Antibody substitutions against replication factor A protein 3

The target is replication factor A protein 3 from Serendipita, possibly a single domain of it: MDHKAPRVNAARMRSYLGETVRCPCKIKSINGNRAVVELADGGDIEVSISDDGNIRDKFVEIVGKVETPTTLKMFTALNLGDNIDMAAVNHTIELMHTAVMAEYWGTKP

The starting antibody Fv, with its heavy chain (HC) and light chain (LC) each numbered sequentially: VH: EVQLVESGGGLVQPGGSLRLSCAASGFTVSSVWMHWVRQAPGKGLEWVAATDALSGYITYADSVKGRFTISADTSKNTAYLQMNSLRAEDTAVYYCARGHKSHALYLAYWGQGTLVTVSS VL: DIQMTQSPSSLSASVGDRVTITCRASQSISTLLAWYQQKPGKAPKLLIYSASTLQSGVPSRFSGSRSGTDFTLTISSLQPEDFATYYCQQASSPPTFGQGTKVEIK

Structure prediction before any mutation:
């Protein structure tokens, strides 16, 4: 459900195959129903988008299903503006995935 | 130091089978994607298969789908390529490769290759 | 399937020359492109990933660029150890390689 969807970087996508995740990312390209985005750790993934016009910012958080360890099917996107410190975002993602925090938050360390 | 060592190549008749091994050291095979790429004599590179042992995800090139099976054994830190129903066009040097940290489909480290010859 | 058309198939150059190799993708792959160097009898070596990012340990005379679906590998001043075959590879699923460009000593 929405309050349980973990934030992930590219390296952690593989731990959530078939599950819903939240991906803070930078848009690199959109071409039709396909996008390439850079996640908080600098890794690229491909995103299948619904072709809604909701993406308008350089940085977004995409909520979607992990279809392969490197691909995401988008359900929705939250625009985050044009100035996001992705290193700080990545640090937070990794903190939430430490063994201690994974026990507490239900993430997969 | 990252190392990948392929073995198991050899001469086999058409319709035969062969299993290739890729012994890894300096990393855990479940921590990355493992790939097989082949190169026919005097020809270019052709990606064959990949597996992510952690998630269980597997993907194949159309040219080998149904005949080849990629797998990994994390307890032996080894990836495998089982090749069945071999054809002359499968003759190639087979490389094992490790996916890059930034994207699993970039091939960061390669083994030395092992030659498979399919001939009567 | 995404086809990668690499050109030229071969070229001759002298030490110190600027060398340019191109790849065209049959459809958009964004920046999902890698370049490899392969010397005879050896495995390929990753040079560039994400179209323009230099792999660790690769000399700075190598660079990559992208314009739409056209990708370029440039060697700014060719060295004796750069005579090899170069391959591009798109990193969308399933991966495919260009047919290679052989760089030979003039």
């Amino acid at each position: 459900m929405d309050h349980k969807a973990p934030r992930v970087n590219a390296a952690r996508m593989r731990s959530y195959l078939g599950e819903t995740v939240r991906c803070p990312c930078k848009i690199k390209s959109i071409n039709g129903n396909r996008a390439v985005v850079e996640l908080a750790d600098g890794g690229d993934i491909e995103v299948s988008i619904s072709d809604d016009g909701n993406i308008r910012d350089k940085f977004v958080e995409i909520v979607g299903k992990v279809e392969t360890p490197t691909t995401l099917k988008m359900f929705t996107a939250l625009n985050l503006g044009d100035n996001i410190d992705m290193a700080a975002v990545n640090h937070t993602i990794e903190l939430m995935h430490t063994a201690v925090m994974a026990e507490y938050w239900g993430t997969k360390p | 130091e990252v190392q990948l060592v392929e073995s198991g190549g050899g001469l086999v008749q058409p319709g035969g089978s062969l299993r290739l091994s890729c012994a890894a050291s300096g990393f855990t095979v479940s921590s990355v994607w493992m790939h097989w790429v082949r190169q026919a004599p005097g020809k270019g590179l052709e990606w064959v298969a990949a597996t992510d042992a952690l998630s269980g995800y597997i993907t194949y090139a159309d040219s080998v789908k149904g005949r080849f099976t990629i797998s990994a054994d994390t307890s032996k830190n080894t990836a495998y390529l089982q090749m069945n129903s071999l054809r002359a066009e499968d003759t190639a040097v087979y490389y094992c490769a490790r996916g890059h940290k930034s994207h699993a489909l970039y091939l960061a480290y390669w083994g030395q290759g092992t030659l498979v010859t399919v001939s009567s | 399937d995404i086809q990668m058309t690499q050109s030229p198939s071969s070229l001759s150059a002298s030490v110190g020359d600027r060398v340019t190799i191109t790849c065209r993708a049959s459809q958009s792959i964004s920046t999902l492109l890698a370049w490899y160097q392969q010397k005879p009898g050896k495995a390929p070596k990753l040079l560039i990933y994400s179209a323009s990012t230099l792999q660790s340990g690769v000399p700075s005379r190598f660079s990559g660029s992208r314009s739409g679906t056209d990708f370029t590998l440039t060697i700014s001043s060719l060295q004796p150890e750069d005579f090899a075959t170069y391959y591009c590879q798109q990193a969308s699923s399933p991966p495919t390689f260009g047919q290679g460009t052989k760089v030979e000593i003039k």

Every structure and every statement about binding here comes from calculation, not experiment.

The first design combines HC L54F with LC T31S. HC L54, in CDR-H2, rests against R14 on a target helix, while LC T31, in CDR-L1, hydrogen bonds to K28 on a target strand. Predicted binding is reduced, and the starting design stays ahead. The phenylalanine touches target R14 and S15, and the serine keeps the bond to K28. The ring may fit less well than leucine, or the threonine methyl group may matter, but the pair cannot tell us which.

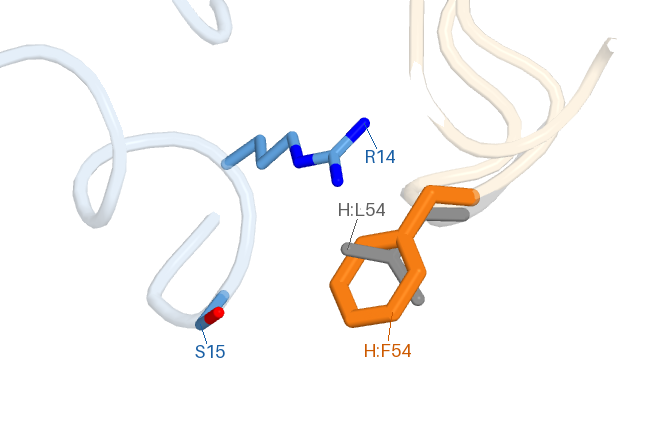
HC L54F beside target R14 and S15, with the old side chain in gray, the new one in orange and target residues in blue. These views use one predicted model apiece and draw its polar contacts as dashes; the text goes by what most predictions agree on, which may be fewer bonds.

Next, HC L54D alone puts a carboxylate in place of the leucine that lies against target R14. The calculation strongly disfavors it and cannot place the antibody with confidence. An acid beside arginine sounds attractive, but HC D52 already forms a salt bridge with R14. Position 54 probably serves better as a nonpolar surface than as a second charge.

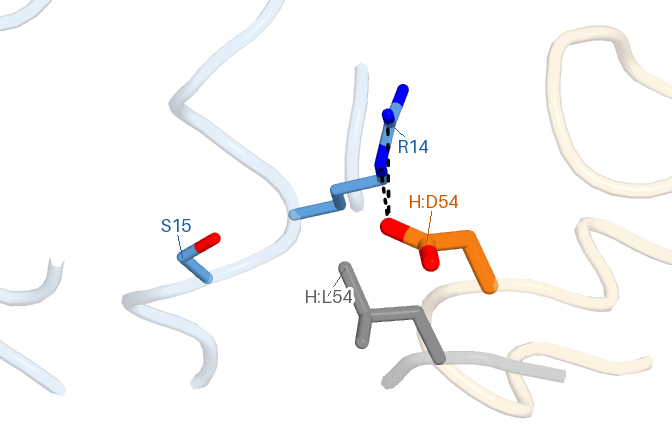
HC L54D with target R14 and S15.

HC Y57R replaces the CDR-H2 tyrosine that lies against target T68 and P69. Predicted binding is greatly reduced, and no reliable complex emerges. Aromatic rings pack well on proline, and a flexible, charged arginine is likely a poor replacement for that flat face.

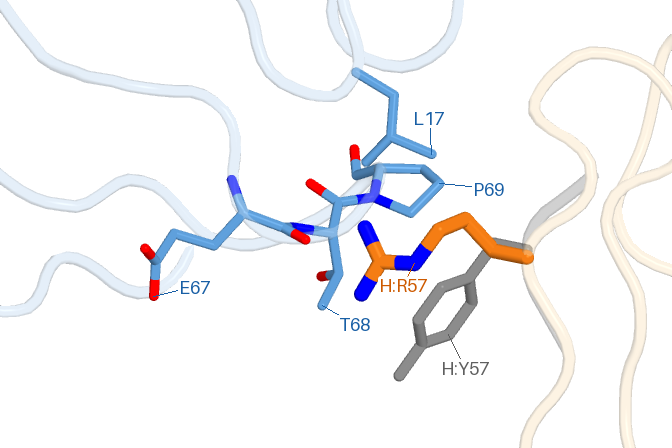
HC Y57R, laid onto the earlier design's pose, with target L17, E67, T68 and P69.

The following design pairs LC S50W with LC S93E. LC S50, in CDR-L2, hydrogen bonds to target K28, and LC S93, in CDR-L3, only grazes target E46. The pair is heavily disfavored by the calculation, which leaves the binding geometry uncertain. Tryptophan swaps a small hydroxyl for bulk, and glutamate brings a negative charge near another. Either could be responsible.

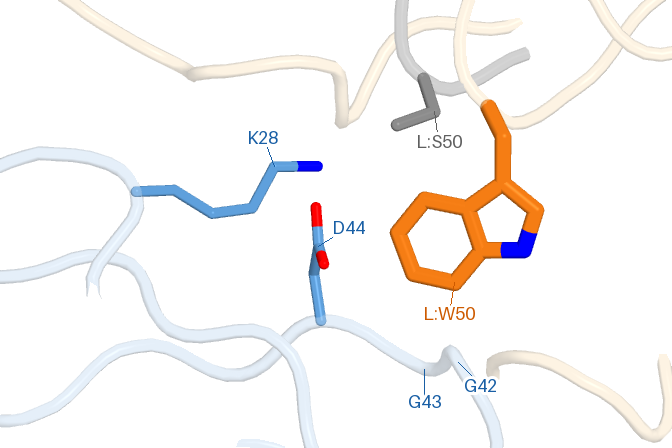
LC S50W with target K28, G42, G43 and D44.

HC L105N changes a CDR-H3 leucine that has no consistent contact with the target. Predicted binding is improved, so this becomes the best design so far and HC N105 is carried forward. The asparagine makes no consistent contact either, and LC S92 loses its hydrogen bond to target R34. The contacts do not explain the gain, though an effect on loop shape is possible.

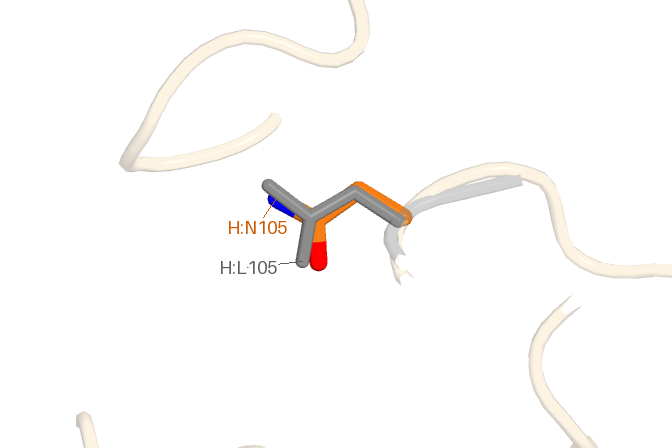
HC L105N, with no target residue close enough to be drawn.

On this background, HC S55Y enlarges the CDR-H2 serine that touches L17 in a target loop. Predicted binding is sharply reduced, with no trustworthy placement of the antibody. A ring beside a leucine might seem a good match, but the site may suit only a small, neutral residue.

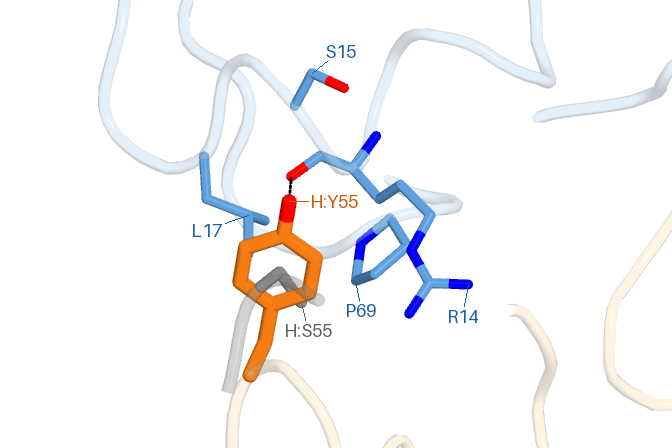
HC S55Y with target R14, S15, L17 and P69.

HC V32A and LC L33F come together next. The CDR-H1 valine just brushes target R14, and the CDR-L1 leucine has no regular target contact. The calculation favors the pair, and both join HC N105 in the best design so far. The alanine still only brushes R14, and the phenylalanine gains no regular contact. They may alter how the loops are supported, but the contacts offer no explanation, and neither substitution can take the credit alone.

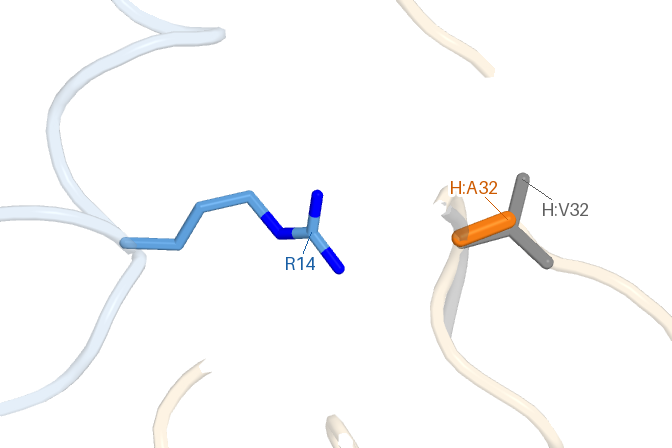
HC V32A with target R14.

Another design introduces two tyrosines, HC L54Y and HC A104Y. The leucine packs against target R14, while the CDR-H3 alanine lightly touches target T70. Predicted binding is much reduced. HC Y54 contacts R14 and S15 and hydrogen bonds to S15, and HC Y104 packs against T70. However, HC D52 loses its packing on R14, and HC H103 loses its packing on T70. One or both rings seem to gain contacts at their neighbors' expense.

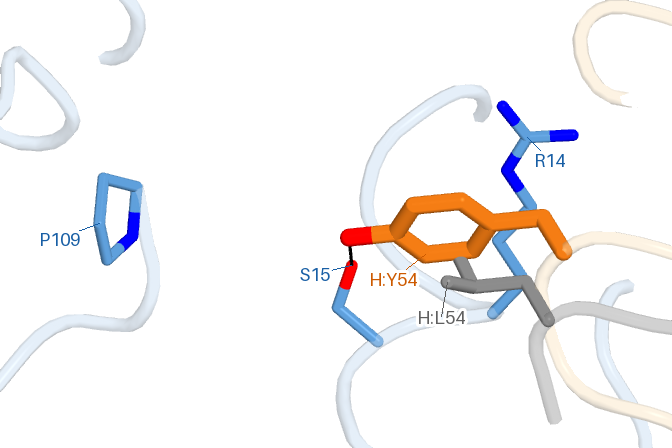
HC L54Y with target R14, S15 and P109.

HC W33I is tried with HC S55E. The CDR-H1 tryptophan sits against target P69, and the serine against target L17. This combination is strongly disfavored by the calculation. Isoleucine still reaches P69, but glutamate finds no stable partner. HC D52 and L54 both lose packing on target R14, and LC S28 loses packing on target N31. A charge beside nonpolar L17 is a plausible cause, although the isoleucine may contribute.

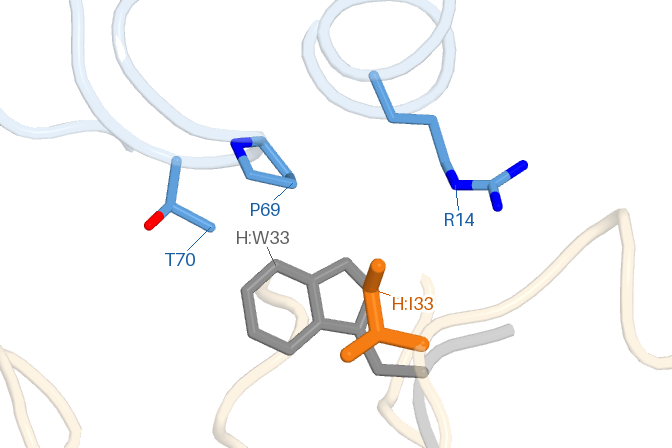
HC W33I with target R14, P69 and T70.

In CDR-L1, LC S30Y replaces a serine that hydrogen bonds to target S29 and touches target V36. Predicted binding is reduced by a wide margin. Tyrosine packs against both residues but makes no hydrogen bond to S29. LC S28 also loses its hydrogen bond and packing with target N31, and HC H103 loses its packing on target D44. A short side chain probably lets this loop lie close enough to form its polar contacts.

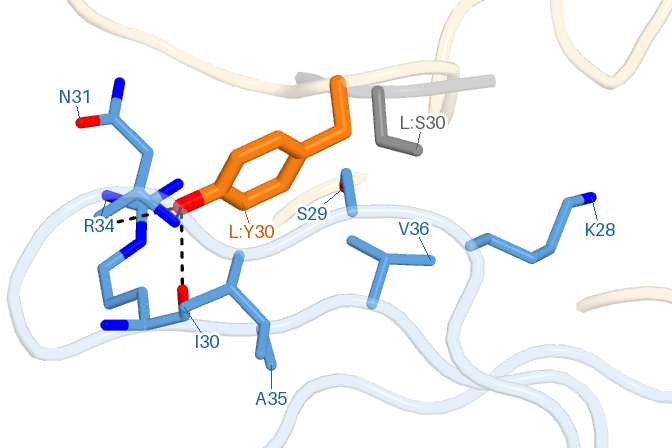
LC S30Y with target K28, S29, I30, N31, R34, A35 and V36.

HC S102A and LC S30V each remove a hydroxyl. HC S102, in CDR-H3, shares a backbone-to-backbone hydrogen bond with target D44, and LC S30 contacts target S29 and V36. The calculation strongly disfavors the result. Alanine only skims target G43 and D44, while valine packs against target K28, S29 and V36. Both serines' hydrogen bonds are gone, as is the packing of HC H103 on D44 and of LC S28 on target N31. Nonpolar contact apparently fails to compensate, though the two effects cannot be separated.

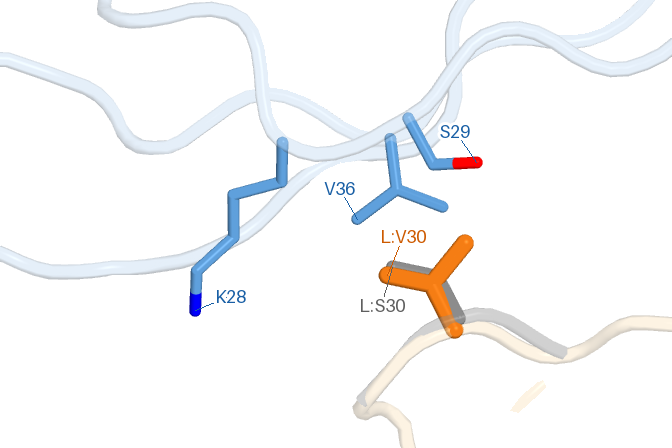
LC S30V with target K28, S29 and V36.

HC S102Y, on its own, changes the serine whose backbone bonds to target D44. Predicted binding is reduced. The tyrosine lies against target G42 and G43, the backbone bond disappears, and LC S28 loses its packing on target N31. Since the alanine design also lacks that bond, serine may help hold the loop in the shape it requires. A backbone contact can still depend on the side chain.

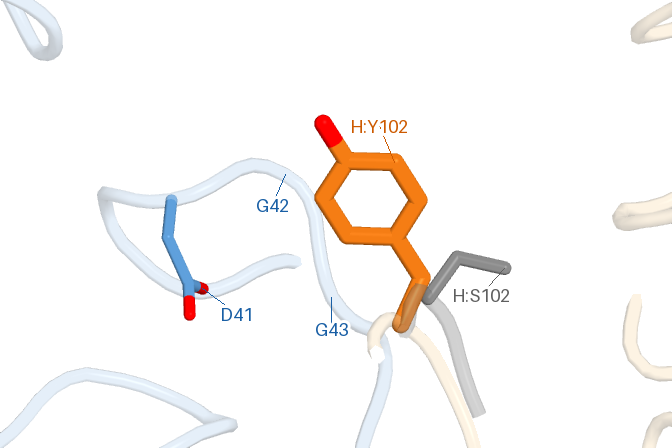
HC S102Y with target D41, G42 and G43.

HC S55D puts a short acidic side chain where serine touches target L17. It is heavily disfavored by the calculation, and the complex cannot be modelled with confidence. Together with the tyrosine and glutamate designs, this suggests that the site accepts neither bulk nor negative charge.

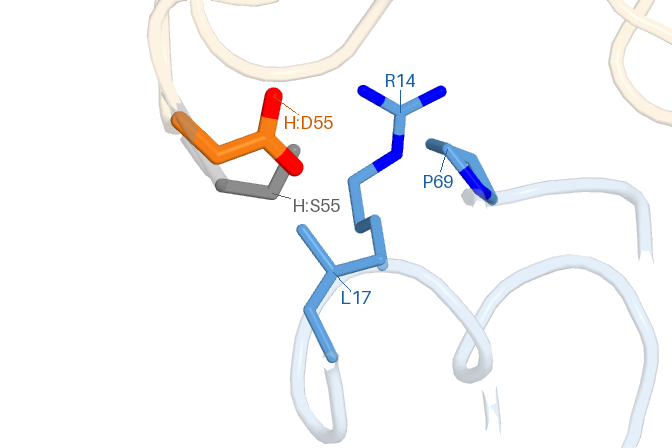
HC S55D with target R14, L17 and P69.

HC N105R revisits the CDR-H3 asparagine, which has no lasting target contact. Here predicted binding is reduced. Arginine forms a salt bridge with target E46, packs against target T70, and hydrogen bonds to it, including to its backbone. HC S102 gains packing and a hydrogen bond with target D41 but loses its backbone bond to D44, and HC H103 loses its packing on D44 and T70. The new interactions appear to shift the loop, costing more than they bring.

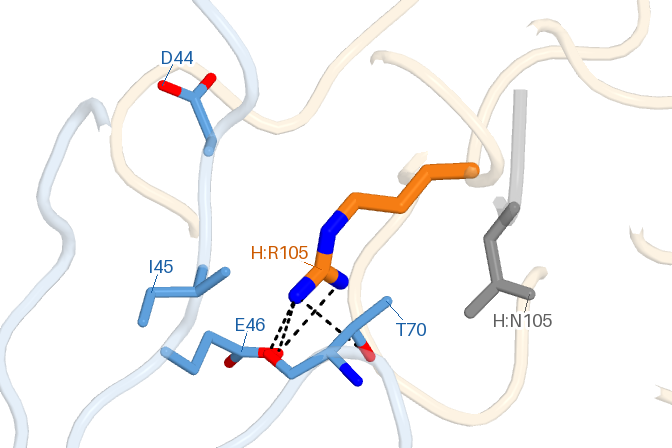
HC N105R with target D44, I45, E46 and T70.

HC L54W places the largest side chain where leucine meets target R14. Predicted binding is greatly reduced. Tryptophan still packs against R14, but neighboring HC S55 loses contact with target L17. All three aromatic designs at position 54 fall behind, although only this one isolates the substitution. Leucine likely covers the arginine without crowding the loop.

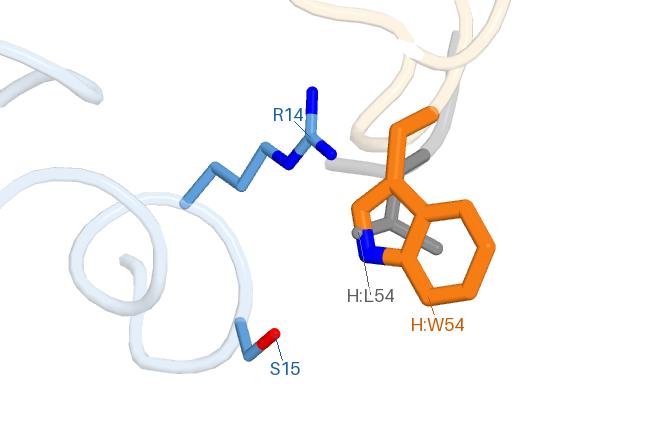
HC L54W with target R14 and S15.

HC W33M exchanges the tryptophan on target P69 for methionine. The calculation favors it, and HC M33 is carried into the new best design so far. Methionine keeps the P69 contact, while HC H103 loses its packing on target D44. A flexible, unbranched chain may fit the proline more easily than a rigid double ring, though the contacts alone do not show why. Branched isoleucine also reaches P69, but its pairing with HC S55E prevents a fair comparison.

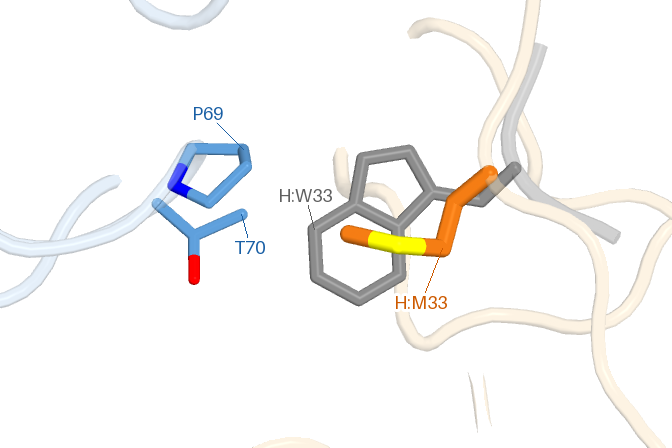
HC W33M with target P69 and T70.

LC S30W puts tryptophan in place of the serine that bonds to target S29 and touches V36. Predicted binding is reduced. The ring packs against target K28, S29 and V36, but the S29 hydrogen bond is lost. So are the backbone bond from HC S102 to target D44 and the packing of LC T31 on K28. As with tyrosine and valine, added nonpolar surface seems a poor trade for the serine's bond.

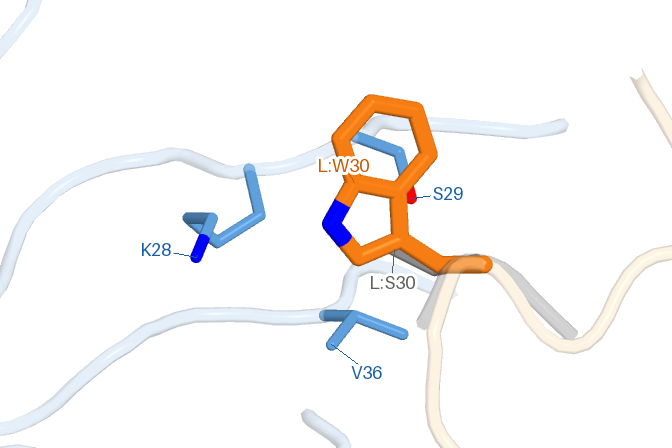
LC S30W with target K28, S29 and V36.

The best design overall carries HC V32A, W33M and L105N with LC L33F. Its predicted binding is greatly improved over the start, and its interface is modelled with confidence. Its sequence is: VH: EVQLVESGGGLVQPGGSLRLSCAASGFTVSSAMMHWVRQAPGKGLEWVAATDALSGYITYADSVKGRFTISADTSKNTAYLQMNSLRAEDTAVYYCARGHKSHANYLAYWGQGTLVTVSS VL: DIQMTQSPSSLSASVGDRVTITCRASQSISTLFAWYQQKPGKAPKLLIYSASTLQSGVPSRFSGSRSGTDFTLTISSLQPEDFATYYCQQASSPPTFGQGTKVEIK

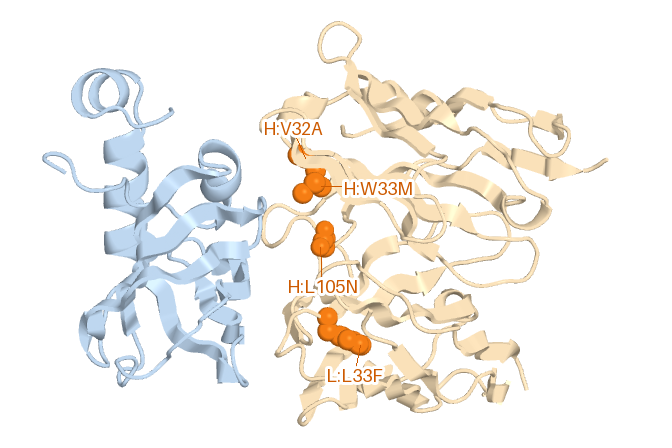
The whole final complex, with the target in pale blue, the antibody in pale orange and side chains that differ from the start as orange spheres.

Around target R14, the predictions favor the salt bridge from HC D52 and an aliphatic residue at HC L54, alongside a backbone hydrogen bond involving HC S30. Target L17 pairs with the small, neutral HC S55. Target P69 takes flexible, nonpolar HC M33 and aromatic HC Y57, which also covers T68. In CDR-H3, serine at HC 102 goes with the backbone bond to target D44, and HC H103 rests on T70.

On the target's strands, the favored design uses small hydroxyl side chains: LC S28 bonds to N31, LC S30 to S29, LC T31 to K28 and LC S92 to E46, with LC L32 packing against V36 and E46. Little direct contact is needed from HC N105, HC A32 or LC F33, whose benefit may be indirect. The predictions argue against large rings at HC 54, 55 and 102 or LC 30, acids at HC 54 and 55, and arginine at HC 57 and 105, and more generally against new contacts that displace the existing ones.